# Exploring nanobody substitutions against a Polaribacter regulator

The target is a helix-turn-helix transcriptional regulator from Polaribacter: MLLEEKAEKVRKRIRSTRLEKEFTQDYVGQKLGVSQKTYHRLENGKSQLKVEILFRLAIVLEVNASYFLEI

The starting nanobody, numbered sequentially along its chain: EVQLVESGGGLVQPGGSLRLSCTTSTSLSSLFLVGWYRQAPGKQRELVASIFTSGRLRYADSMKGRFTISRDNARNTVFLEMNNLTTEDTAVYYCNALTVNDDGDLDRYWGQGTQVTVSS

This is the structural model for those sequences.
């Protein structure tokens, strides 16, 4: 599996977790201290998904960070 | 745009049962989930139960065991069966639907609500 495909699967898992919690992009952005537009870029592959952000997302979405990597 | 029409509310005695219905203007398969929220006077709207397109169910912890959500895909209808009702279940019950838009975000739709009153 190419690195780009792995990153896309991680992003899809983040998105599905957010949707499962019924959280809007704006709500998650607020919890991360970023705008809805900034969060949209993270979730959709238009900005880098750094490790620090992954851990912060795990807190916001109430899962272990390892969950996002079980692609 | 998704339109939601609730029915089945009314007056019932403690210990009684009611079945609420929510008919959607679109196929249930086109929705991410359909669910029920309720709002008692002076309180915030709270989740009761949801059914996802996949068929997976979600209940608020306090509702589990007394309330059952189900669906009839052919009739675009979602049901909430409420059993062993108490006065604390008195509220307006709203049908709610979510779609996922092109940006991957949620669009939320509400019905007008149906009153459930539990009183002796």
């Amino acid at each position: 599996m190419l690195l780009e495909e792995k990153a896309e699967k991680v992003r899809k898992r983040i998105r599905s977790t957010r949707l499962e919690k019924e959280f809007t992009q704006d709500y998650v952005g607020q919890k991360l201290g970023v705008s809805q537009k900034t969060y949209h870029r993270l979730e959709n592959g238009k900005s880098q998904l750094k490790v620090e952000i992954l851990f912060r997302l795990a807190i916001v979405l109430e899962v272990n960070a390892s969950y996002f990597l079980e692609i | 745009e998704v339109q939601l029409v609730e029915s089945g509310g009314g007056l019932v005695q403690p210990g009684g049962s009611l079945r609420l219905s929510c008919t959607t203007s679109t196929s249930l398969s086109s929705l991410f989930l359909v669910g029920w929220y309720r709002q008692a006077p002076g309180k915030q709207r709270e989740l009761v139960a949801s059914i996802f397109t996949s068929g997976r169910l979600r209940y608020a912890d306090s509702m589990k065991g007394r309330f059952t959500i189900s669906r009839d895909n052919a009739r675009n209808t979602v049901f909430l069966e409420m059993n062993n009702l108490t006065t604390e279940d008195t509220a307006v019950y709203y049908c709610n639907a979510l779609t996922v838009n092109d940006d991957g975000d949620l669009d939320r739709y509400w019905g007008q609500g149906t009153q459930v009153t539990v009183s002796s």

The site spans target Arg15 to Asp26, crossing a loop between helices, plus a helical patch around target His40 and Asn44. The nanobody meets it mainly through its binding loops, CDR1 to CDR3. Residues belong to the nanobody unless marked as the target's.

All structures and outcomes come from comparing computer predictions, not from measurements.

## L98N, N101D, L106R

Q: What does a more polar CDR3 do?

A: Computed binding drops sharply. Leu98 and Leu106 originally rest against target Glu22, with Leu106 also meeting target Leu19, while Asn101 grazes target Arg15. Losing the leucines' packing may matter, but the candidate cannot be placed reliably.

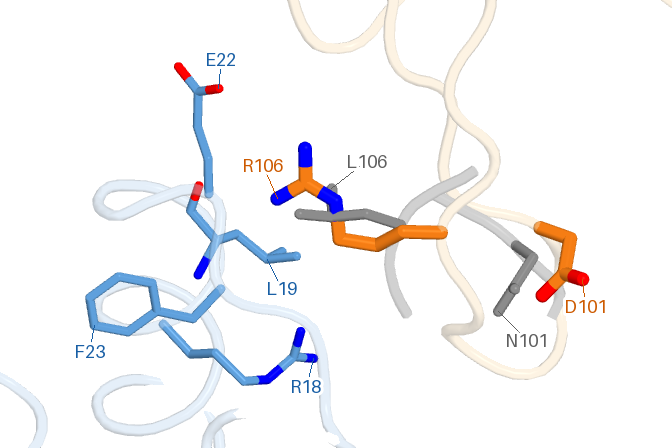
L106R and N101D overlaid on the baseline pose near target Leu19 and Glu22, with old side chains gray, new ones orange and target residues blue. Dashes in these pictures mark polar contacts in a single prediction; only those that persist from model to model count as bonds in the text.

## F52N, G104W, D105W

Q: How do tryptophans in CDR3 combine with asparagine in CDR2?

A: They send computed binding far down. In the baseline, Phe52 touches target Glu20, while Gly104's backbone and Asp105's charge engage target Arg18. The new pose is uncertain, though bulky rings could crowd this turn.

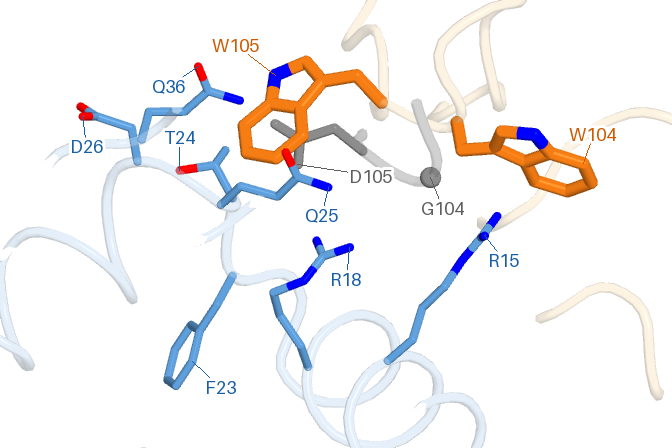
G104W and D105W overlaid on the baseline pose near target Arg18 and Gln25.

## F32Y, D103S, L106Y

Q: What comes of adding hydroxyls to CDR1 and CDR3?

A: Computed binding goes down. Tyr32 still meets target Leu19, Ser103 adds backbone hydrogen bonds to target His40 and Asn44, and Tyr106 extends to target Phe23 and Thr24. Losses elsewhere may outweigh these gains: Leu33 leaves target Glu22, and Arg58's salt bridge to target Glu20 breaks.

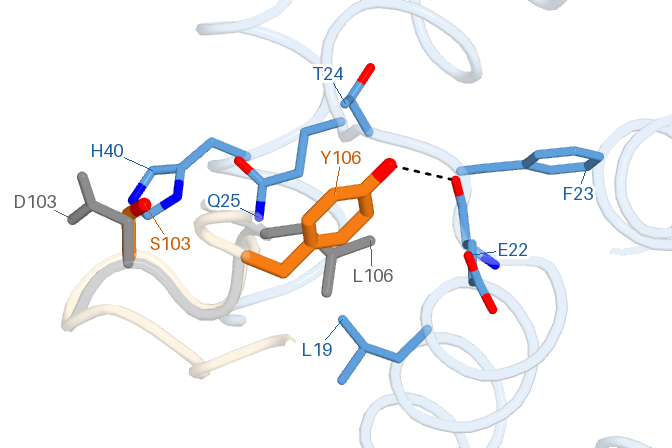
L106Y and D103S beside target Glu22, Phe23 and His40.

## F52L, R58Y, D103L

Q: What if CDR2 and CDR3 each shed a charge?

A: The fall in computed binding is large, with no dependable pose. Tyr58 cannot reproduce arginine's salt bridges to target Glu20 and Glu22, a plausible cost. The leucines also replace side chains touching target Glu20 and His40.

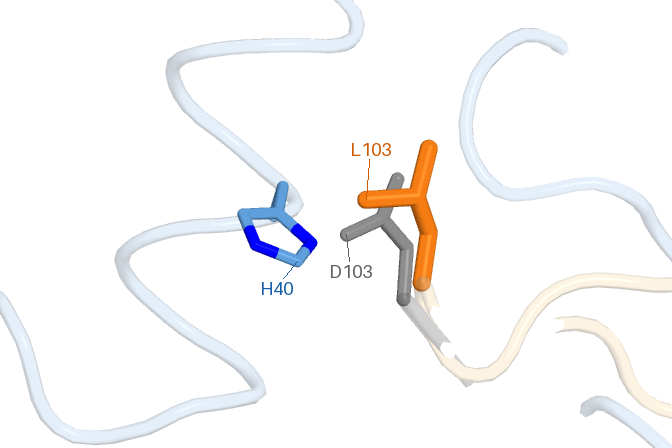
D103L beside target His40.

## F52Q, G104N

Q: How do amides fare in CDR2 and CDR3?

A: Computed binding goes up, and this candidate becomes the baseline. Gln52 hydrogen-bonds to target Glu20, where phenylalanine only leaned. Asn104 keeps glycine's backbone bond to target Arg18, adds another to target Gln25, touches target Arg15 and hydrogen-bonds to target Asn44.

Together, the amides apparently suit this polar surface enough to offset losing framework Tyr37's bond to target Glu22 and Arg58's salt bridge to target Glu20.

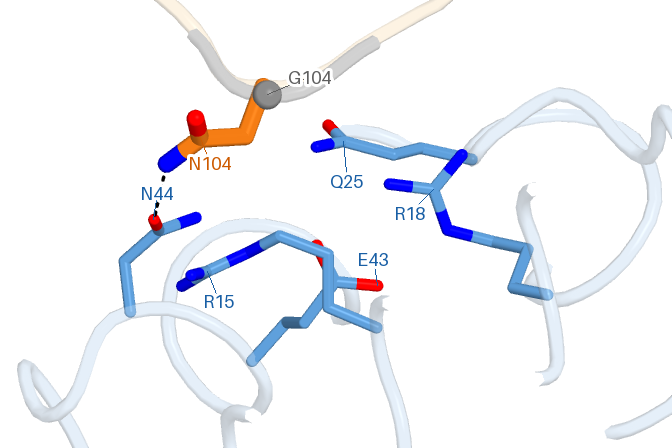
G104N among target Arg15, Arg18, Gln25 and Asn44.

## D105Q, L106A

Q: What follows from neutralizing one CDR3 residue and shortening its neighbor?

A: Computed binding falls steeply. Glutamine lacks the charge that pairs Asp105 with target Arg18, and alanine offers target Leu19 less surface. Either could matter, but the new contacts are unresolved.

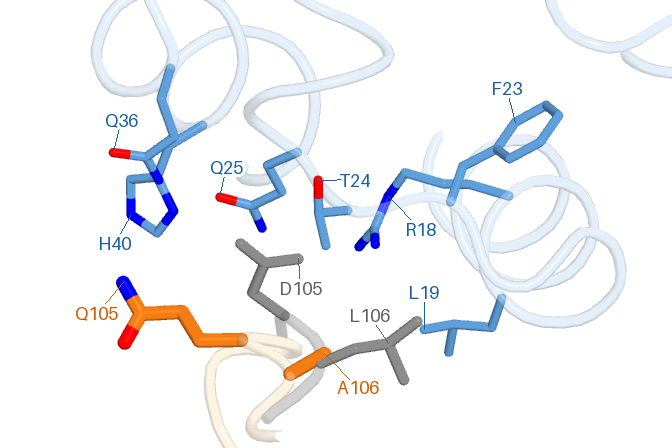
D105Q and L106A overlaid on the baseline pose near target Arg18 and Leu19.

## L31I, L98A, D103Q

Q: What about changing two leucines and putting glutamine in CDR3?

A: Computed binding rises, and all three substitutions join the baseline. Gln103 keeps the backbone bond to target Gln25 and now hydrogen-bonds to target His40, perhaps through its longer reach. Position 31 in CDR1 still has no lasting contact. Ala98 lets go of target Glu22, which gains a hydrogen bond from Ser50 and packing from Arg58.

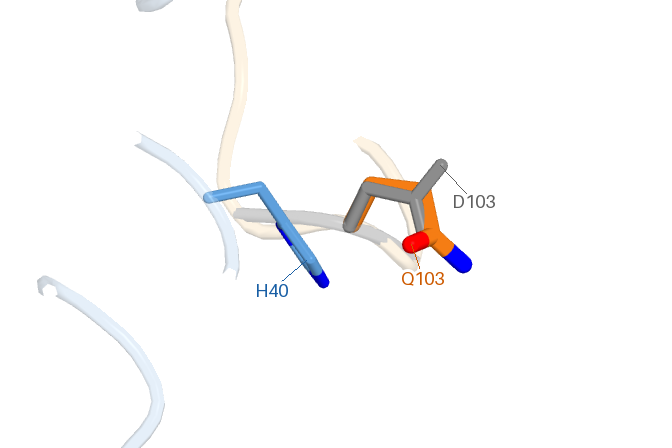
D103Q beside target His40.

## N104R, D105S, L106I

Q: How does CDR3 respond to three adjacent substitutions?

A: Computed binding plunges, and the pose is unreliable. Serine gives up Asp105's salt bridge, while arginine brings positive charge near target Arg15 and Arg18, possibly causing repulsion. Isoleucine reshapes a side chain that meets target Leu19.

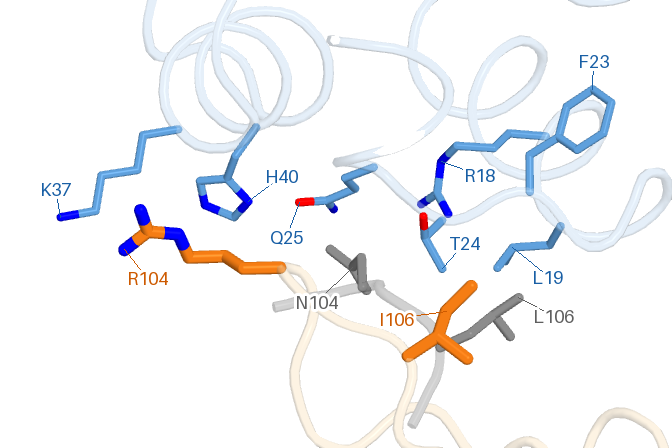
N104R and L106I overlaid on the baseline pose near target Arg18, Leu19 and Gln25.

## R56T, R58L, D105T

Q: What happens with neutral residues at three charged positions?

A: Computed binding goes far down. The baseline's CDR2 arginines face target Glu20 and Glu22, and Asp105 faces target Arg18. Erasing that charge matching is a likely cause, although no trustworthy pose confirms it.

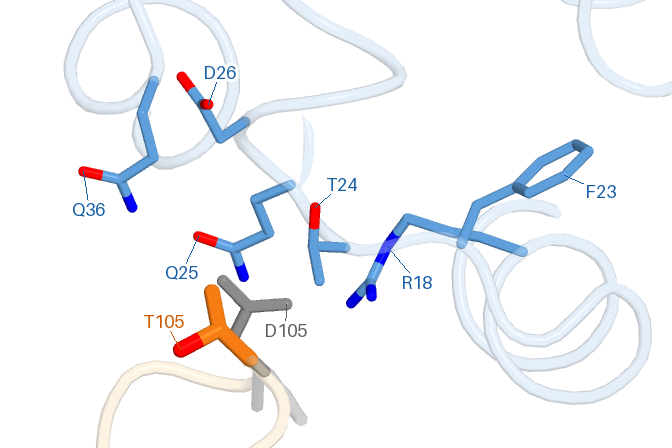
D105T overlaid on the baseline pose near target Arg18 and Thr24.

## F32L, R56G, D105N

Q: What does one substitution in each loop do?

A: A large drop in computed binding follows, with placement uncertain. Asparagine keeps Asp105's shape without its charge, while leucine and glycine remove bulk facing target Leu19 and Glu20, respectively.

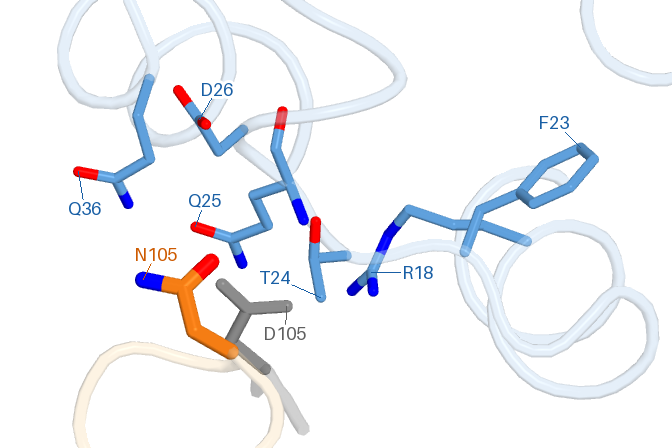
D105N overlaid on the baseline pose near target Arg18 and Gln25.

## F32W, V100T, D105N

Q: And Asn105 with different partners?

A: Computed binding again sinks far below the baseline. Phe32 and Val100, both against target Leu19, become larger and more polar, respectively. Without a credible pose, their effects are hard to separate from the missing salt bridge.

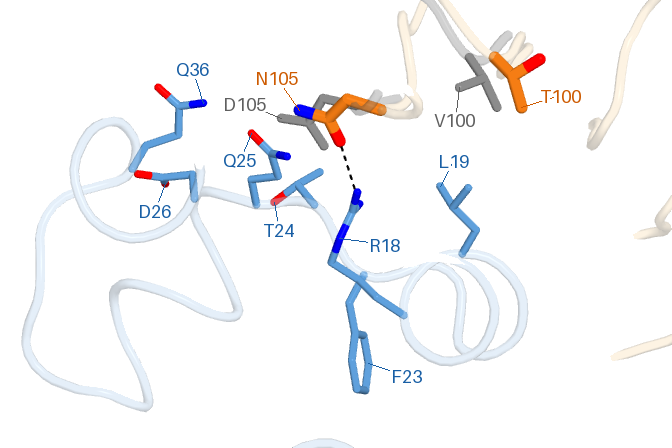
D105N and V100T near target Arg18 and Leu19.

## S50D, V100L, N104T

Q: How does an acid in CDR2 combine with a reshaped CDR3?

A: It lowers computed binding greatly and leaves the pose unsettled. Ser50 hydrogen-bonds to target Glu22, which aspartate could repel. Leucine adds bulk near target Leu19, and threonine removes the amide that reaches target Asn44.

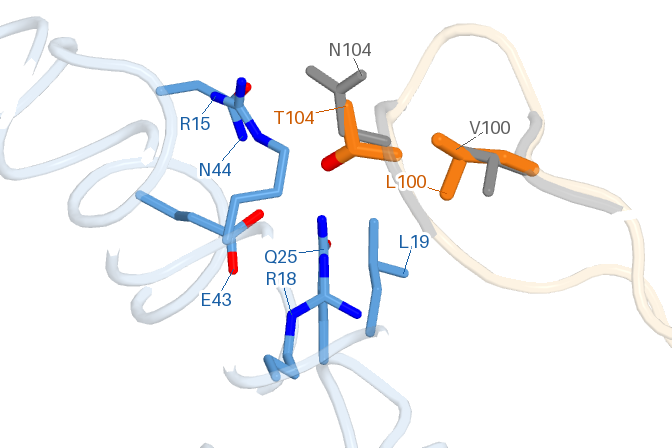
N104T and V100L overlaid on the baseline pose near target Leu19 and Asn44.

## Q52F, L57I, N104D

Q: What if phenylalanine returns to CDR2 and position 104 turns acidic?

A: Computed binding declines sharply. Asp104 gains a salt bridge to target Arg15 but loses the bonds to target Gln25 and Asn44. Phe52 trades a hydrogen bond to target Glu20's backbone for packing, and position 57 stays outside the interface. The lost hydrogen bonds may outweigh the new contacts.

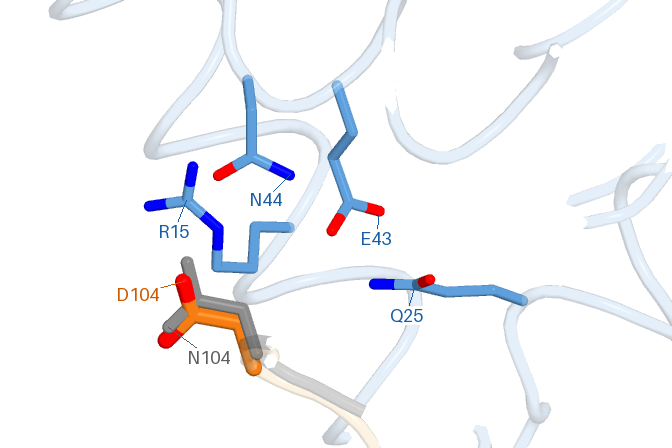
N104D among target Arg15, Gln25 and Asn44.

## L33S, T53R

Q: What do serine in CDR1 and arginine in CDR2 do?

A: They raise computed binding, and both carry forward. Where Leu33 merely touches target Glu22, Ser33 hydrogen-bonds to it, plausibly a better match for a carboxylate. Arg53, like the threonine it replaces, has no persistent contact, though its charge might help near this acidic patch.

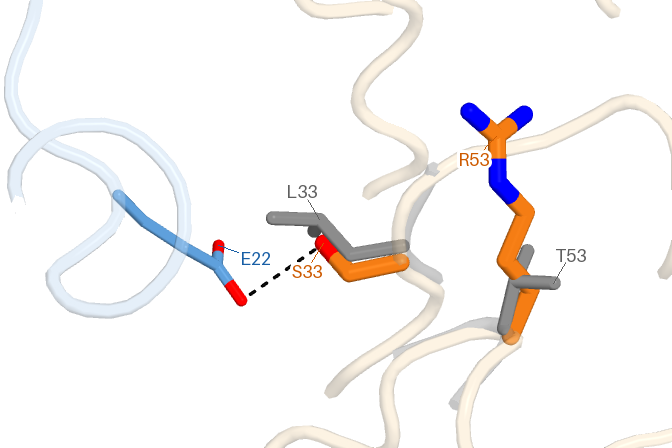
L33S and T53R with target Glu22.

## Q52R, R56S

Q: What if an arginine moves within CDR2?

A: Computed binding goes down steeply. Arg52 retains the bond to target Glu20's backbone and forms salt bridges with target Glu20 and Glu22. Ser56 gives up arginine's packing and salt bridge, only brushing target Glu20. These contacts do not readily explain so large a loss.

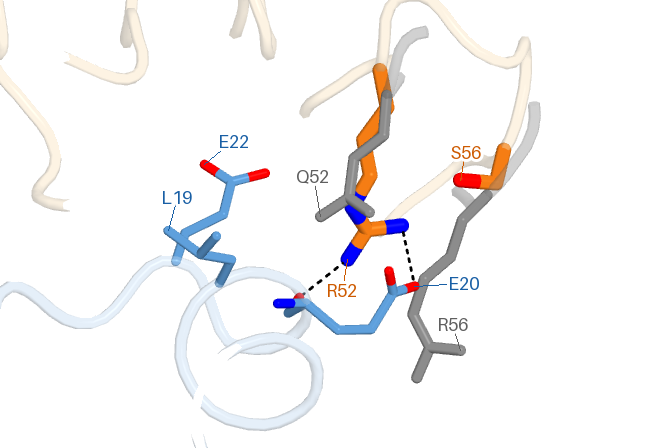
Q52R and R56S beside target Glu20 and Glu22.

## V100K, N104L

Q: How do lysine and leucine fare in CDR3?

A: Computed binding ends up much lower. Lys100 loses most of valine's contact with target Leu19, and Leu104 drops the bonds to target Gln25 and Asn44. Gln103's hydrogen bond to target His40 and Arg108's salt bridge to target Glu22 also vanish, suggesting a disturbance across the loop.

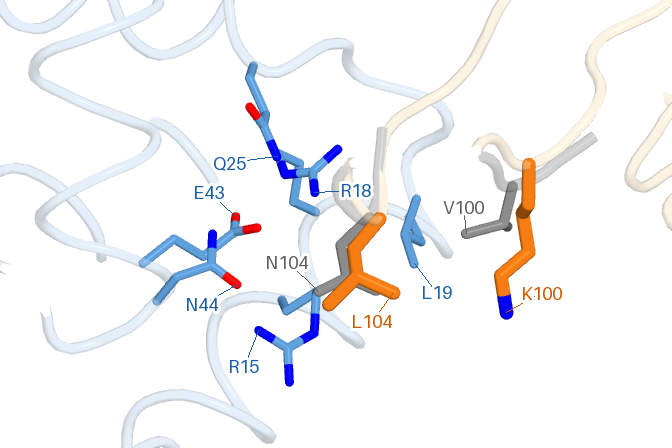
N104L and V100K near target Arg15, Leu19 and Asn44.

## F32H, Q103D, N104G

Q: What if two CDR3 positions revert while CDR1 takes a histidine?

A: Computed binding falls a long way. His32 stays against target Leu19 and bonds to its backbone. The reversions, however, give up hydrogen bonds to target His40 and Asn44 and contact with target Arg15, which may explain the decline.

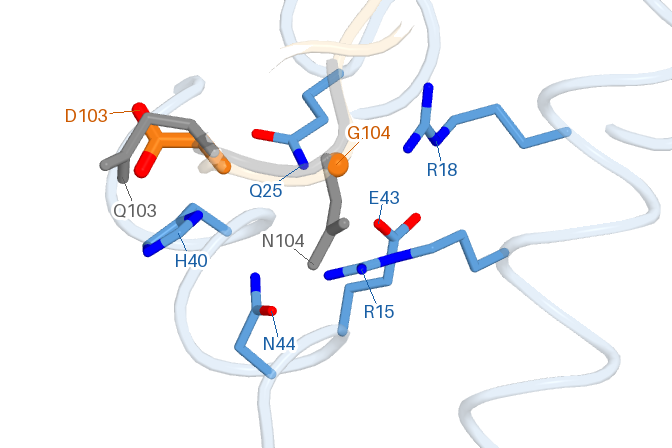
N104G and Q103D near target Arg15, His40 and Asn44.

## The resulting design

The best candidate carries L31I, L33S, F52Q, T53R, L98A, D103Q and G104N. Its computed binding is far above the starting design's, and its interface is predicted with confidence.

Its sequence: EVQLVESGGGLVQPGGSLRLSCTTSTSLSSIFSVGWYRQAPGKQRELVASIQRSGRLRYADSMKGRFTISRDNARNTVFLEMNNLTTEDTAVYYCNAATVNDQNDLDRYWGQGTQVTVSS

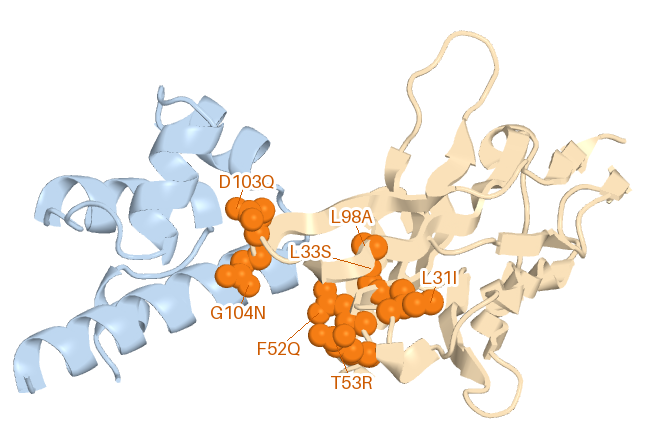
The final complex, with the target pale blue, the nanobody pale orange and substituted side chains as orange spheres.

## What this target wants

Around target Glu20 and Glu22, the predictions favor hydrogen-bond donors (Ser33, Ser50, Gln52) backed by positive charges (Arg56, Arg58, Arg108). At target Leu19, they favor the hydrophobic side chains of Phe32, Val100 and Leu106. Within CDR3, they favor the amides Gln103 and Asn104 for target His40 and Asn44, and acidic Asp105 for target Arg18.

Substitutions always come in groups here, so individual roles remain inferences. Still, every candidate that replaces Asp105 or Asn104 has much lower computed binding. The predictions also argue against removing Arg56 or Arg58, placing an acid beside target Glu22, making the partners of target Leu19 more polar, or sacrificing established contacts for a new salt bridge.